Student: The target is a bacterial Lrp/AsnC ligand binding domain-containing protein: MSVKAFILIDTSPGKAKEVAQKLRQVQGVSAAHTVTGPHDIIAVAEATDVSALGELVVQKIQSIMGVSRSLTSIVAD

The starting design is an antibody Fv: VH: QVQLVQSGAEVKKPGASVKVSCKAFGYTFTHYRMHWVRQAPGQGLEWVGWIFPSSGRTNYAQKFQGRVTMTRDTSISTAYMELSRLRSDDTAVYYCARVAKYYVYFDIWGQGTMVTVSS VL: DIQMTQSPSSVSASVGDRVTIACRASESVGKELNWYQQRPGKAPQLLIYAASRLQSGVPSRFSGSGSGTDFTLTINSLQPEDFATYYCQQDLLFPLTFGGGTKLEIK

Structure prediction before any mutation:
């Protein structure tokens, strides 16, 4: 009964570790890791439905100081 | 109708433990995180932690880490908070509160349970 | 942890007055700020969520504003039932934290 997503996050320079720690303290975020590659962080988010997931991304993740952009990839399987 | 009903007042000695219950009515207990918030007499509100009833996962404020245990029994829609090694500054009203589905705000509160710790 | 500071700690006012209560966060919380009313001997009740959104059943004389670090609760035309203690609370990051409260007393 829940929706899971990977959130691909770009941060301000030098902020990836700080932002990752804060992301782990957001309700609905079950994991957040600094990563190699084109993005700075991949987070795992869960919500009760797609609408709630959208609110999680808009309201909380994007409100964290140091998040510059995010891309939501909803788990399809 | 949606409500949270808590167990009755407790009087404890320093060093003891207390277990407060919170029974949910009128909604699907396993779908909402349950939070605990306390209020010392004449003081403000202090967050203790949460439990997610479906998984049993918890998150405790660091101040209470090692002394608080939150559990639940999904068969009777009841959450529990146990606080050990009580001290006089643990005297407070302890509230359970449900978090709203889309936002982290407390839309339904229990009536509160007074826990008094005195020698 | 995000510290929440409310001011004033208390205010005396008369029925019909306008009252403004301030809340400041130690770091930006965006719009993730809630307001509660607590009457003596009762559990808190939600008034406003997401800084400015009125909870269902709350009179329109209550309003909230602000974003980032500075927030206000405004009560227009005070009624007798509004004499209570008011708390702000950030919900961006755990641990969830509350302001120290503002007690609104009848003059």
């Amino acid at each position: 009964m829940s929706v899971k997503a990977f959130i691909l996050i770009d941060t301000s320079p030098g902020k990836a570790k700080e932002v990752a720690q804060k992301l782990r303290q957001v309700q609905g975020v079950s994991a957040a890791h600094t990563v190699t590659g084109p993005h700075d962080i991949i987070a795992v988010a869960e919500a009760t439905d797609v609408s709630a997931l959208g609110e999680l991304v808009v309201q909380k993740i994007q409100s964290i100081m140091g998040v510059s952009r995010s891309l939501t990839s909803i788990v399809a399987d | 109708q949606v409500q949270l009903v808590q167990s009755g007042a407790e009087v404890k000695k320093p060093g003891a433990s207390v277990k407060v219950s919170c029974k949910a009515f009128g909604y699907t207990f396993t779908h909402y995180r349950m939070h605990w918030v306390r209020q010392a007499p004449g003081q403000g509100l202090e967050w203790v932690g949460w439990i997610f009833p479906s998984s049993g996962r918890t998150n405790y404020a660091q101040k209470f880490q090692g002394r608080v245990t939150m559990t639940r029994d999904t068969s009777i829609s009841t959450a529990y908070m146990e606080l050990s090694r009580l001290r006089s500054d643990d005297t407070a009203v302890y509230y359970c509160a449900r978090v709203a589905k889309y936002y982290v705000y407390f839309d339904i509160w229990g009536q509160g349970t007074m826990v008094t710790v005195s020698s | 942890d995000i510290q929440m500071t409310q001011s004033p700690s208390s205010v005396s006012a008369s029925v019909g007055d306008r009252v403004t209560i301030a809340c400041r966060a130690s770091e930006s919380v965006g719009k993730e700020l809630n307001w509660y009313q607590q009457r003596p001997g009762k559990a808190p009740q939600l008034l406003i969520y997401a800084a400015s959104r009125l909870q269902s059943g709350v009179p329109s004389r209550f309003s909230g504003s602000g974003s980032g670090t500075d927030f206000t609760l405004t009560i227009n035309s005070l009624q007798p039932e509004d004499f209570a203690t008011y708390y702000c609370q950030q919900d961006l990051l755990f641990p969830l934290t509350f302001g120290g409260g503002t007690k609104l007393e009848i003059k």

How does it sit, numbering each chain sequentially?

Tutor: Mostly on the target's helices and loops. VL Glu32 and Asp91 form salt bridges with target Lys60, and VL Glu27 with target Lys22. VL Phe94 makes a backbone hydrogen bond with target Gln25. VH Arg33 lies against target Gln27, while VH Tyr102 and Tyr103 hydrogen-bond to target Asp49 and Glu55, respectively. All structures and binding effects here are computed and would need experimental confirmation.

Student: What do VH R33L, VH Y103I and VL F94H do together?

Tutor: Predicted affinity falls, so the start remains the incumbent. The original residues contact target Gln25, Gln27, Glu55 and Gln59, but the variant cannot be placed reliably, and no single change can be blamed.

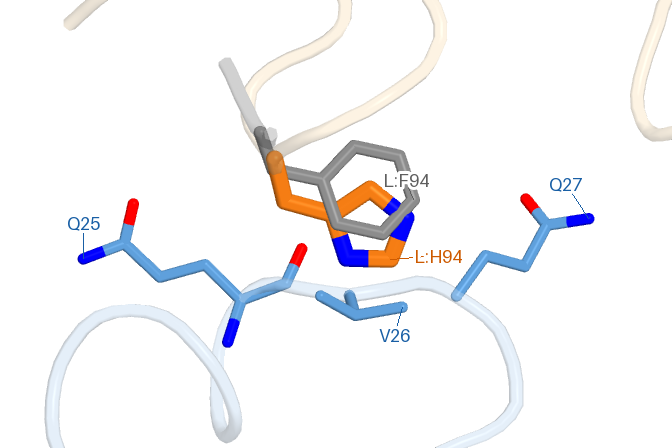
VL F94H near target Gln25, Val26 and Gln27, with the old side chain gray, the new orange and target residues blue. Only one of the repeated predictions is pictured each time, with dashes for its possible hydrogen bonds; some don't hold up in repeat predictions, and the text doesn't count them.

Student: And VL G30N?

Tutor: It lowers predicted affinity. The glycine grazes target Ser63; with the variant's placement uncertain, contacts offer no explanation.

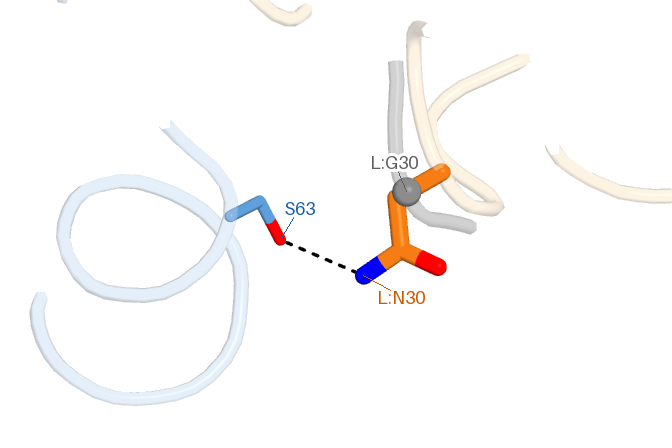
VL G30N beside target Ser63.

Student: What about VH R33Y?

Tutor: Predicted affinity rises sharply, making this the incumbent. Like arginine, tyrosine rests against target Gln27, but it adds a hydrogen bond to the target's Gly28 backbone. VH His35 also gains a bond to Gln27, although VH Tyr103 loses its bond to target Glu55. A neutral, rigid ring may suit this uncharged loop better than a flexible cation.

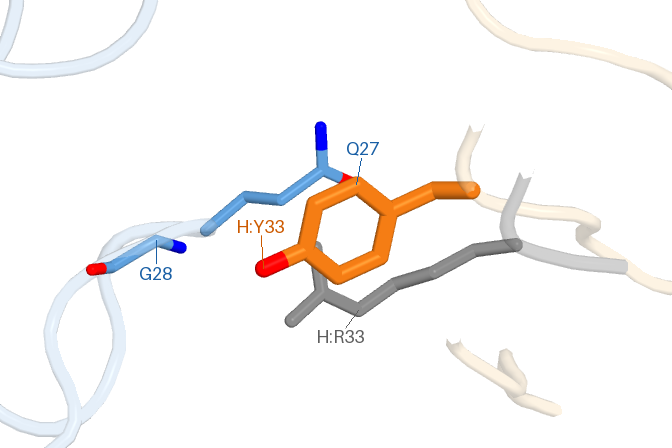
VH R33Y with target Gln27 and Gly28.

Student: How does VH V104N fare?

Tutor: Here predicted affinity falls. Valine touches target Leu56 and Lys60, whereas asparagine keeps only Lys60. The lost hydrophobic contact may matter in this background.

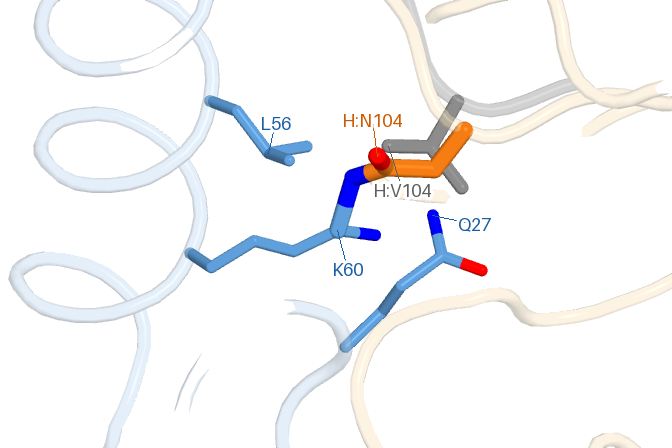
VH V104N among target Gln27, Leu56 and Lys60.

Student: And VL F94V?

Tutor: It raises predicted affinity and is carried forward. Valine keeps the backbone bond and packing with target Gln25 but gives up Val26 and Gln27. Hydrogen bonds from VH to target Gly28 and Asp49 also disappear, so the contacts don't explain the gain.

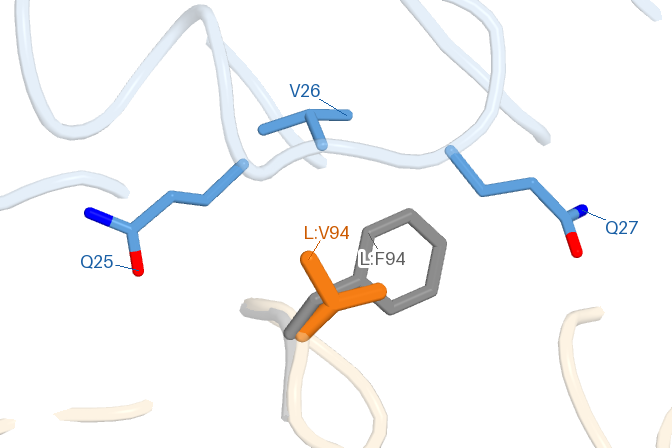
VL F94V alongside target Gln25, Val26 and Gln27.

Student: What happens with VH H35Y?

Tutor: Predicted affinity falls steeply. Both side chains hydrogen-bond to target Gln27, and tyrosine adds packing there. Perhaps the larger ring crowds the site; extra contact need not mean a better fit.

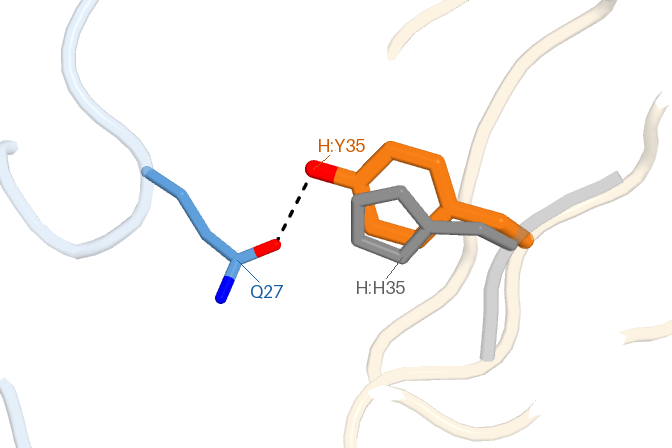
VH H35Y next to target Gln27.

Student: What about VL E32L?

Tutor: That change lowers predicted affinity. Leucine lies against target Gln59 and Lys60 but cannot make glutamate's salt bridge to the lysine, and VL Asp91 loses its bridge too. Packing apparently cannot replace the charge pairing.

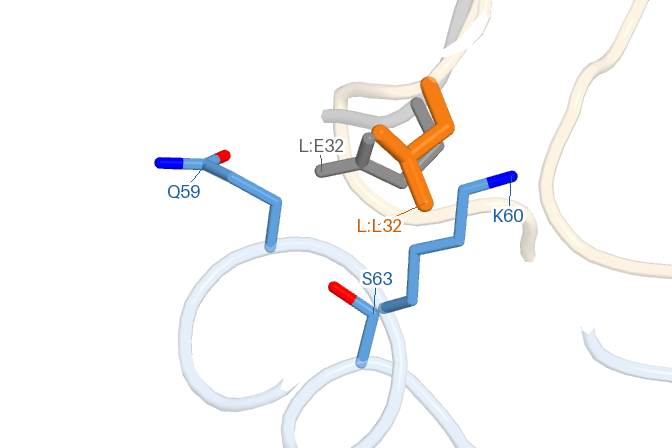
VL E32L with target Gln59, Lys60 and Ser63.

Student: And VH Y103V?

Tutor: Predicted affinity falls. The incumbent's tyrosine has no persistent target contact, and valine only brushes target Gln59, leaving the cause unclear.

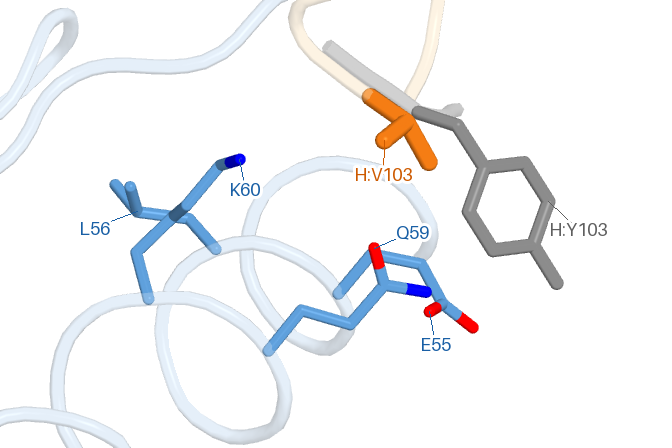
VH Y103V near target Glu55 and Gln59.

Student: Suppose VH V99F, VH Y102F and VL E32P come together?

Tutor: There is a large fall in predicted affinity. VH Phe99 presses against target Gln27 and Lys60, where valine only skims Gln27. VH Phe102 keeps target Ser51 but loses Ala52 and Glu55. VL Pro32 trades the salt bridge to target Lys60 for contact with Ser63. Either loss could contribute, but their effects are not separated.

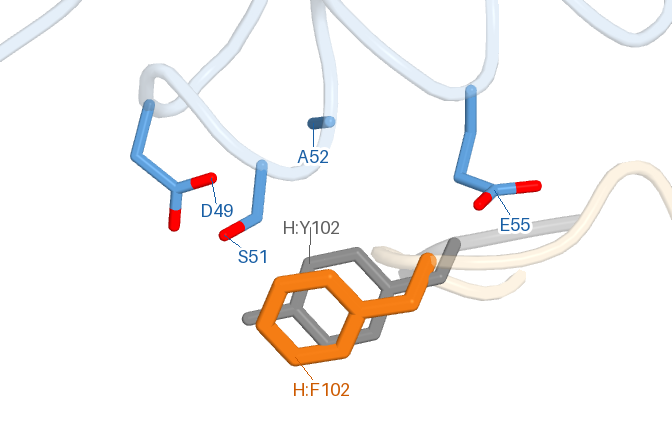
VH Y102F with target Asp49, Ser51, Ala52 and Glu55.

Student: What does VH Y33H do?

Tutor: It reduces predicted affinity. Both rings meet target Gln27, so the contacts say little, though tyrosine's broader face may cover it better.

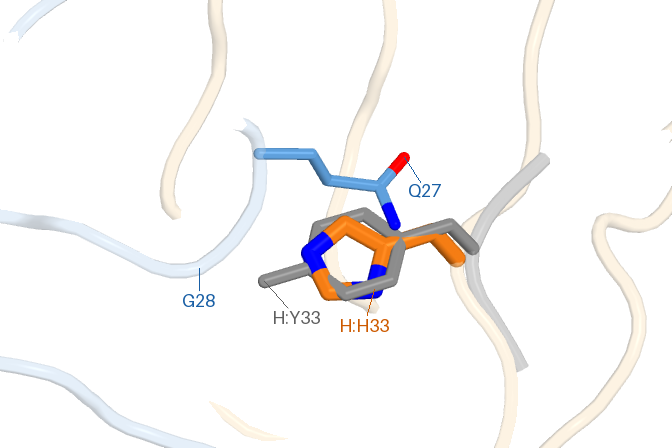
VH Y33H beside target Gln27 and Gly28.

Student: And VL L93N?

Tutor: Predicted affinity falls a long way. Leucine nestles against target Lys22 and Gln25, while the variant has no dependable binding geometry. A polar amide probably suits the carbon stretches of those side chains less well.

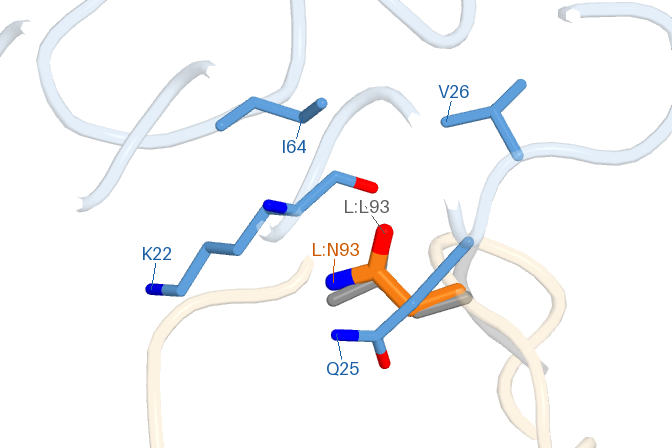
VL L93N, overlaid on the incumbent's pose, near target Lys22, Gln25 and Ile64.

Student: How about VH W50H with VL D91W and L92E?

Tutor: Together they lower predicted affinity greatly. In the incumbent, VH Trp50 touches target Gln27, while VL Asp91 pairs with target Lys60 and VL Leu92 flanks it. The variant's placement is uncertain, so disruption around that lysine is only a plausible cause.

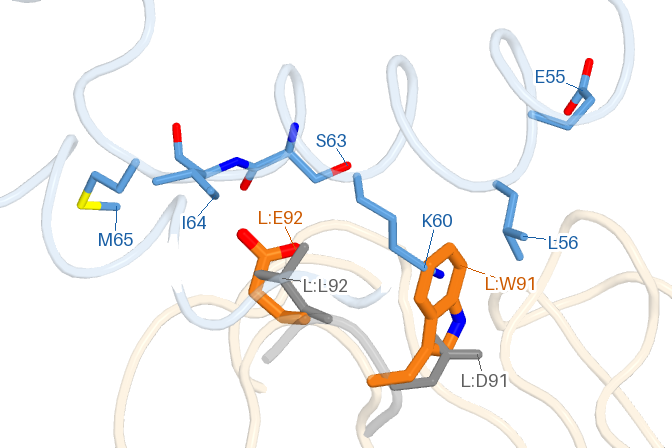
VL L92E and D91W, overlaid on the incumbent's pose, around target Lys60, Ser63 and Ile64.

Student: What does VL G30N do on the present incumbent?

Tutor: Predicted affinity rises, and the change is kept. Glycine has no stable contact here, whereas asparagine touches and hydrogen-bonds to target Ser63. The same change is unfavorable without VH R33Y and VL F94V, so those may position the Fv to let the amide reach.

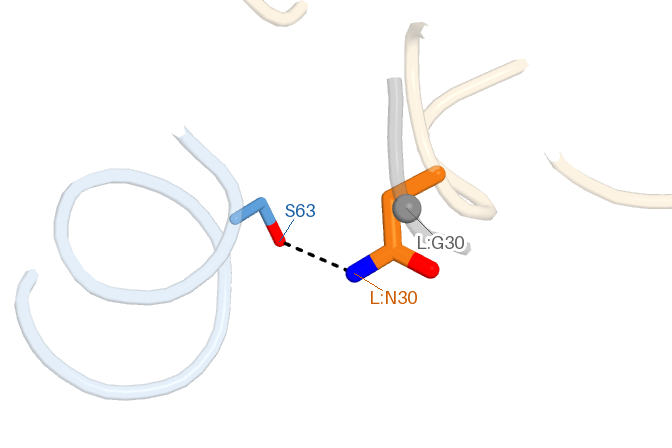
VL G30N with target Ser63.

Student: And VH A100G and V104N with VL L96Y?

Tutor: This variant raises predicted affinity and becomes the incumbent. VH position 100 still has no lasting target contact, VH Asn104 meets target Lys60 as valine does, and VL Tyr96 newly grazes target Gln27. Target Asp49 regains its hydrogen bond from VH Tyr102 but loses a salt bridge with VH Lys101. VL Leu93 picks up target Ile64, and VL Val94 adds a bond to target Gln25. The loops may be settling differently. No one change earns the credit, and V104N alone is unfavorable in the earlier background.

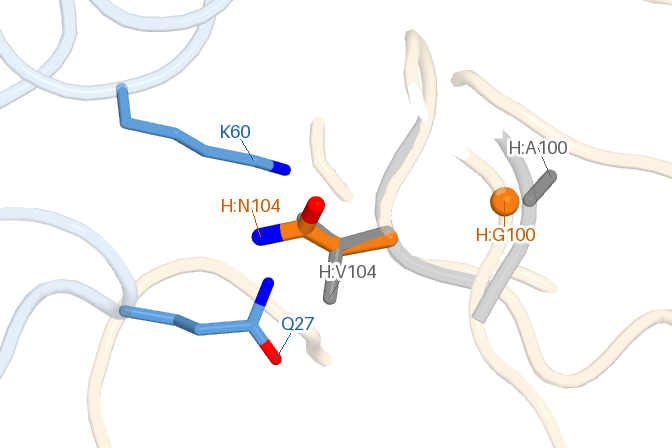
VH V104N and A100G near target Gln27 and Lys60.

Student: What about VH K101G with VL L92F and V94Y?

Tutor: Predicted affinity falls heavily. Glycine loses lysine's faint contacts with target Thr48 and Ala52. VL Phe92 extends beyond target Lys60 to Ser63 and Ile64, and VL Tyr94 adds target Val26 and a hydrogen bond to Gln27. Meanwhile VH Tyr102 loses its backbone bond to target Gln59, VH Tyr103 its packing there, and VH Asn104 its contact with target Lys60. The bulkier rings or the flexible glycine may displace that VH loop.

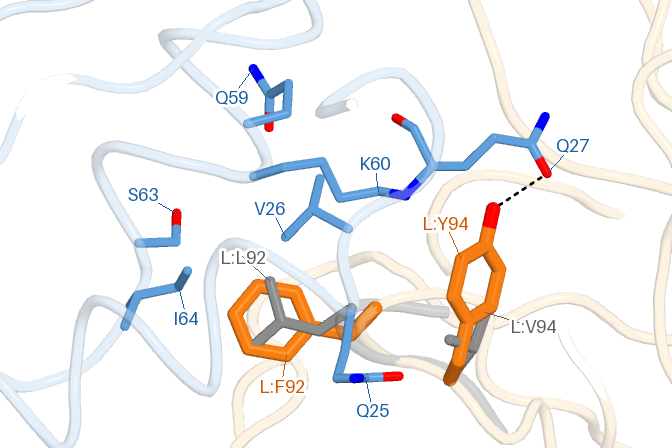
VL L92F and V94Y with target Gln25, Gln27, Lys60 and Ile64.

Student: Which design ranks best overall?

Tutor: The one carrying VH R33Y, A100G and V104N with VL G30N, F94V and L96Y, whose predicted affinity is far above the start's: VH: QVQLVQSGAEVKKPGASVKVSCKAFGYTFTHYYMHWVRQAPGQGLEWVGWIFPSSGRTNYAQKFQGRVTMTRDTSISTAYMELSRLRSDDTAVYYCARVGKYYNYFDIWGQGTMVTVSS VL: DIQMTQSPSSVSASVGDRVTIACRASESVNKELNWYQQRPGKAPQLLIYAASRLQSGVPSRFSGSGSGTDFTLTINSLQPEDFATYYCQQDLLVPYTFGGGTKLEIK

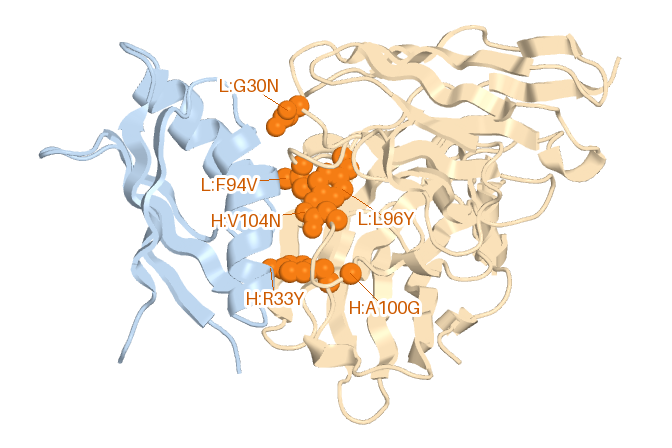
The whole final complex, with the target pale blue, the binder pale orange and side chains that differ from the start as orange spheres.

Student: What does this target want from a binder?

Tutor: The predictions favor acidic VL Glu32 and Asp91 around target Lys60, with VL Leu92 alongside, and VL Glu27 opposite target Lys22. At target Gln27 they favor aromatic VH Tyr33 and the compact hydrogen-bonding VH His35. Hydrophobic VL Leu93 and small VL Val94 hold target Gln25, while VH Tyr102 spans target Asp49, Ser51, Ala52 and Glu55. An amide at VL 30 suits target Ser63, though only in a suitable background.

They argue against removing the charges around target Lys60, putting asparagine at VL 93, enlarging VH His35 to tyrosine, or shrinking VH Tyr33 or Tyr103. Added bulk deserves caution even when it brings more contacts.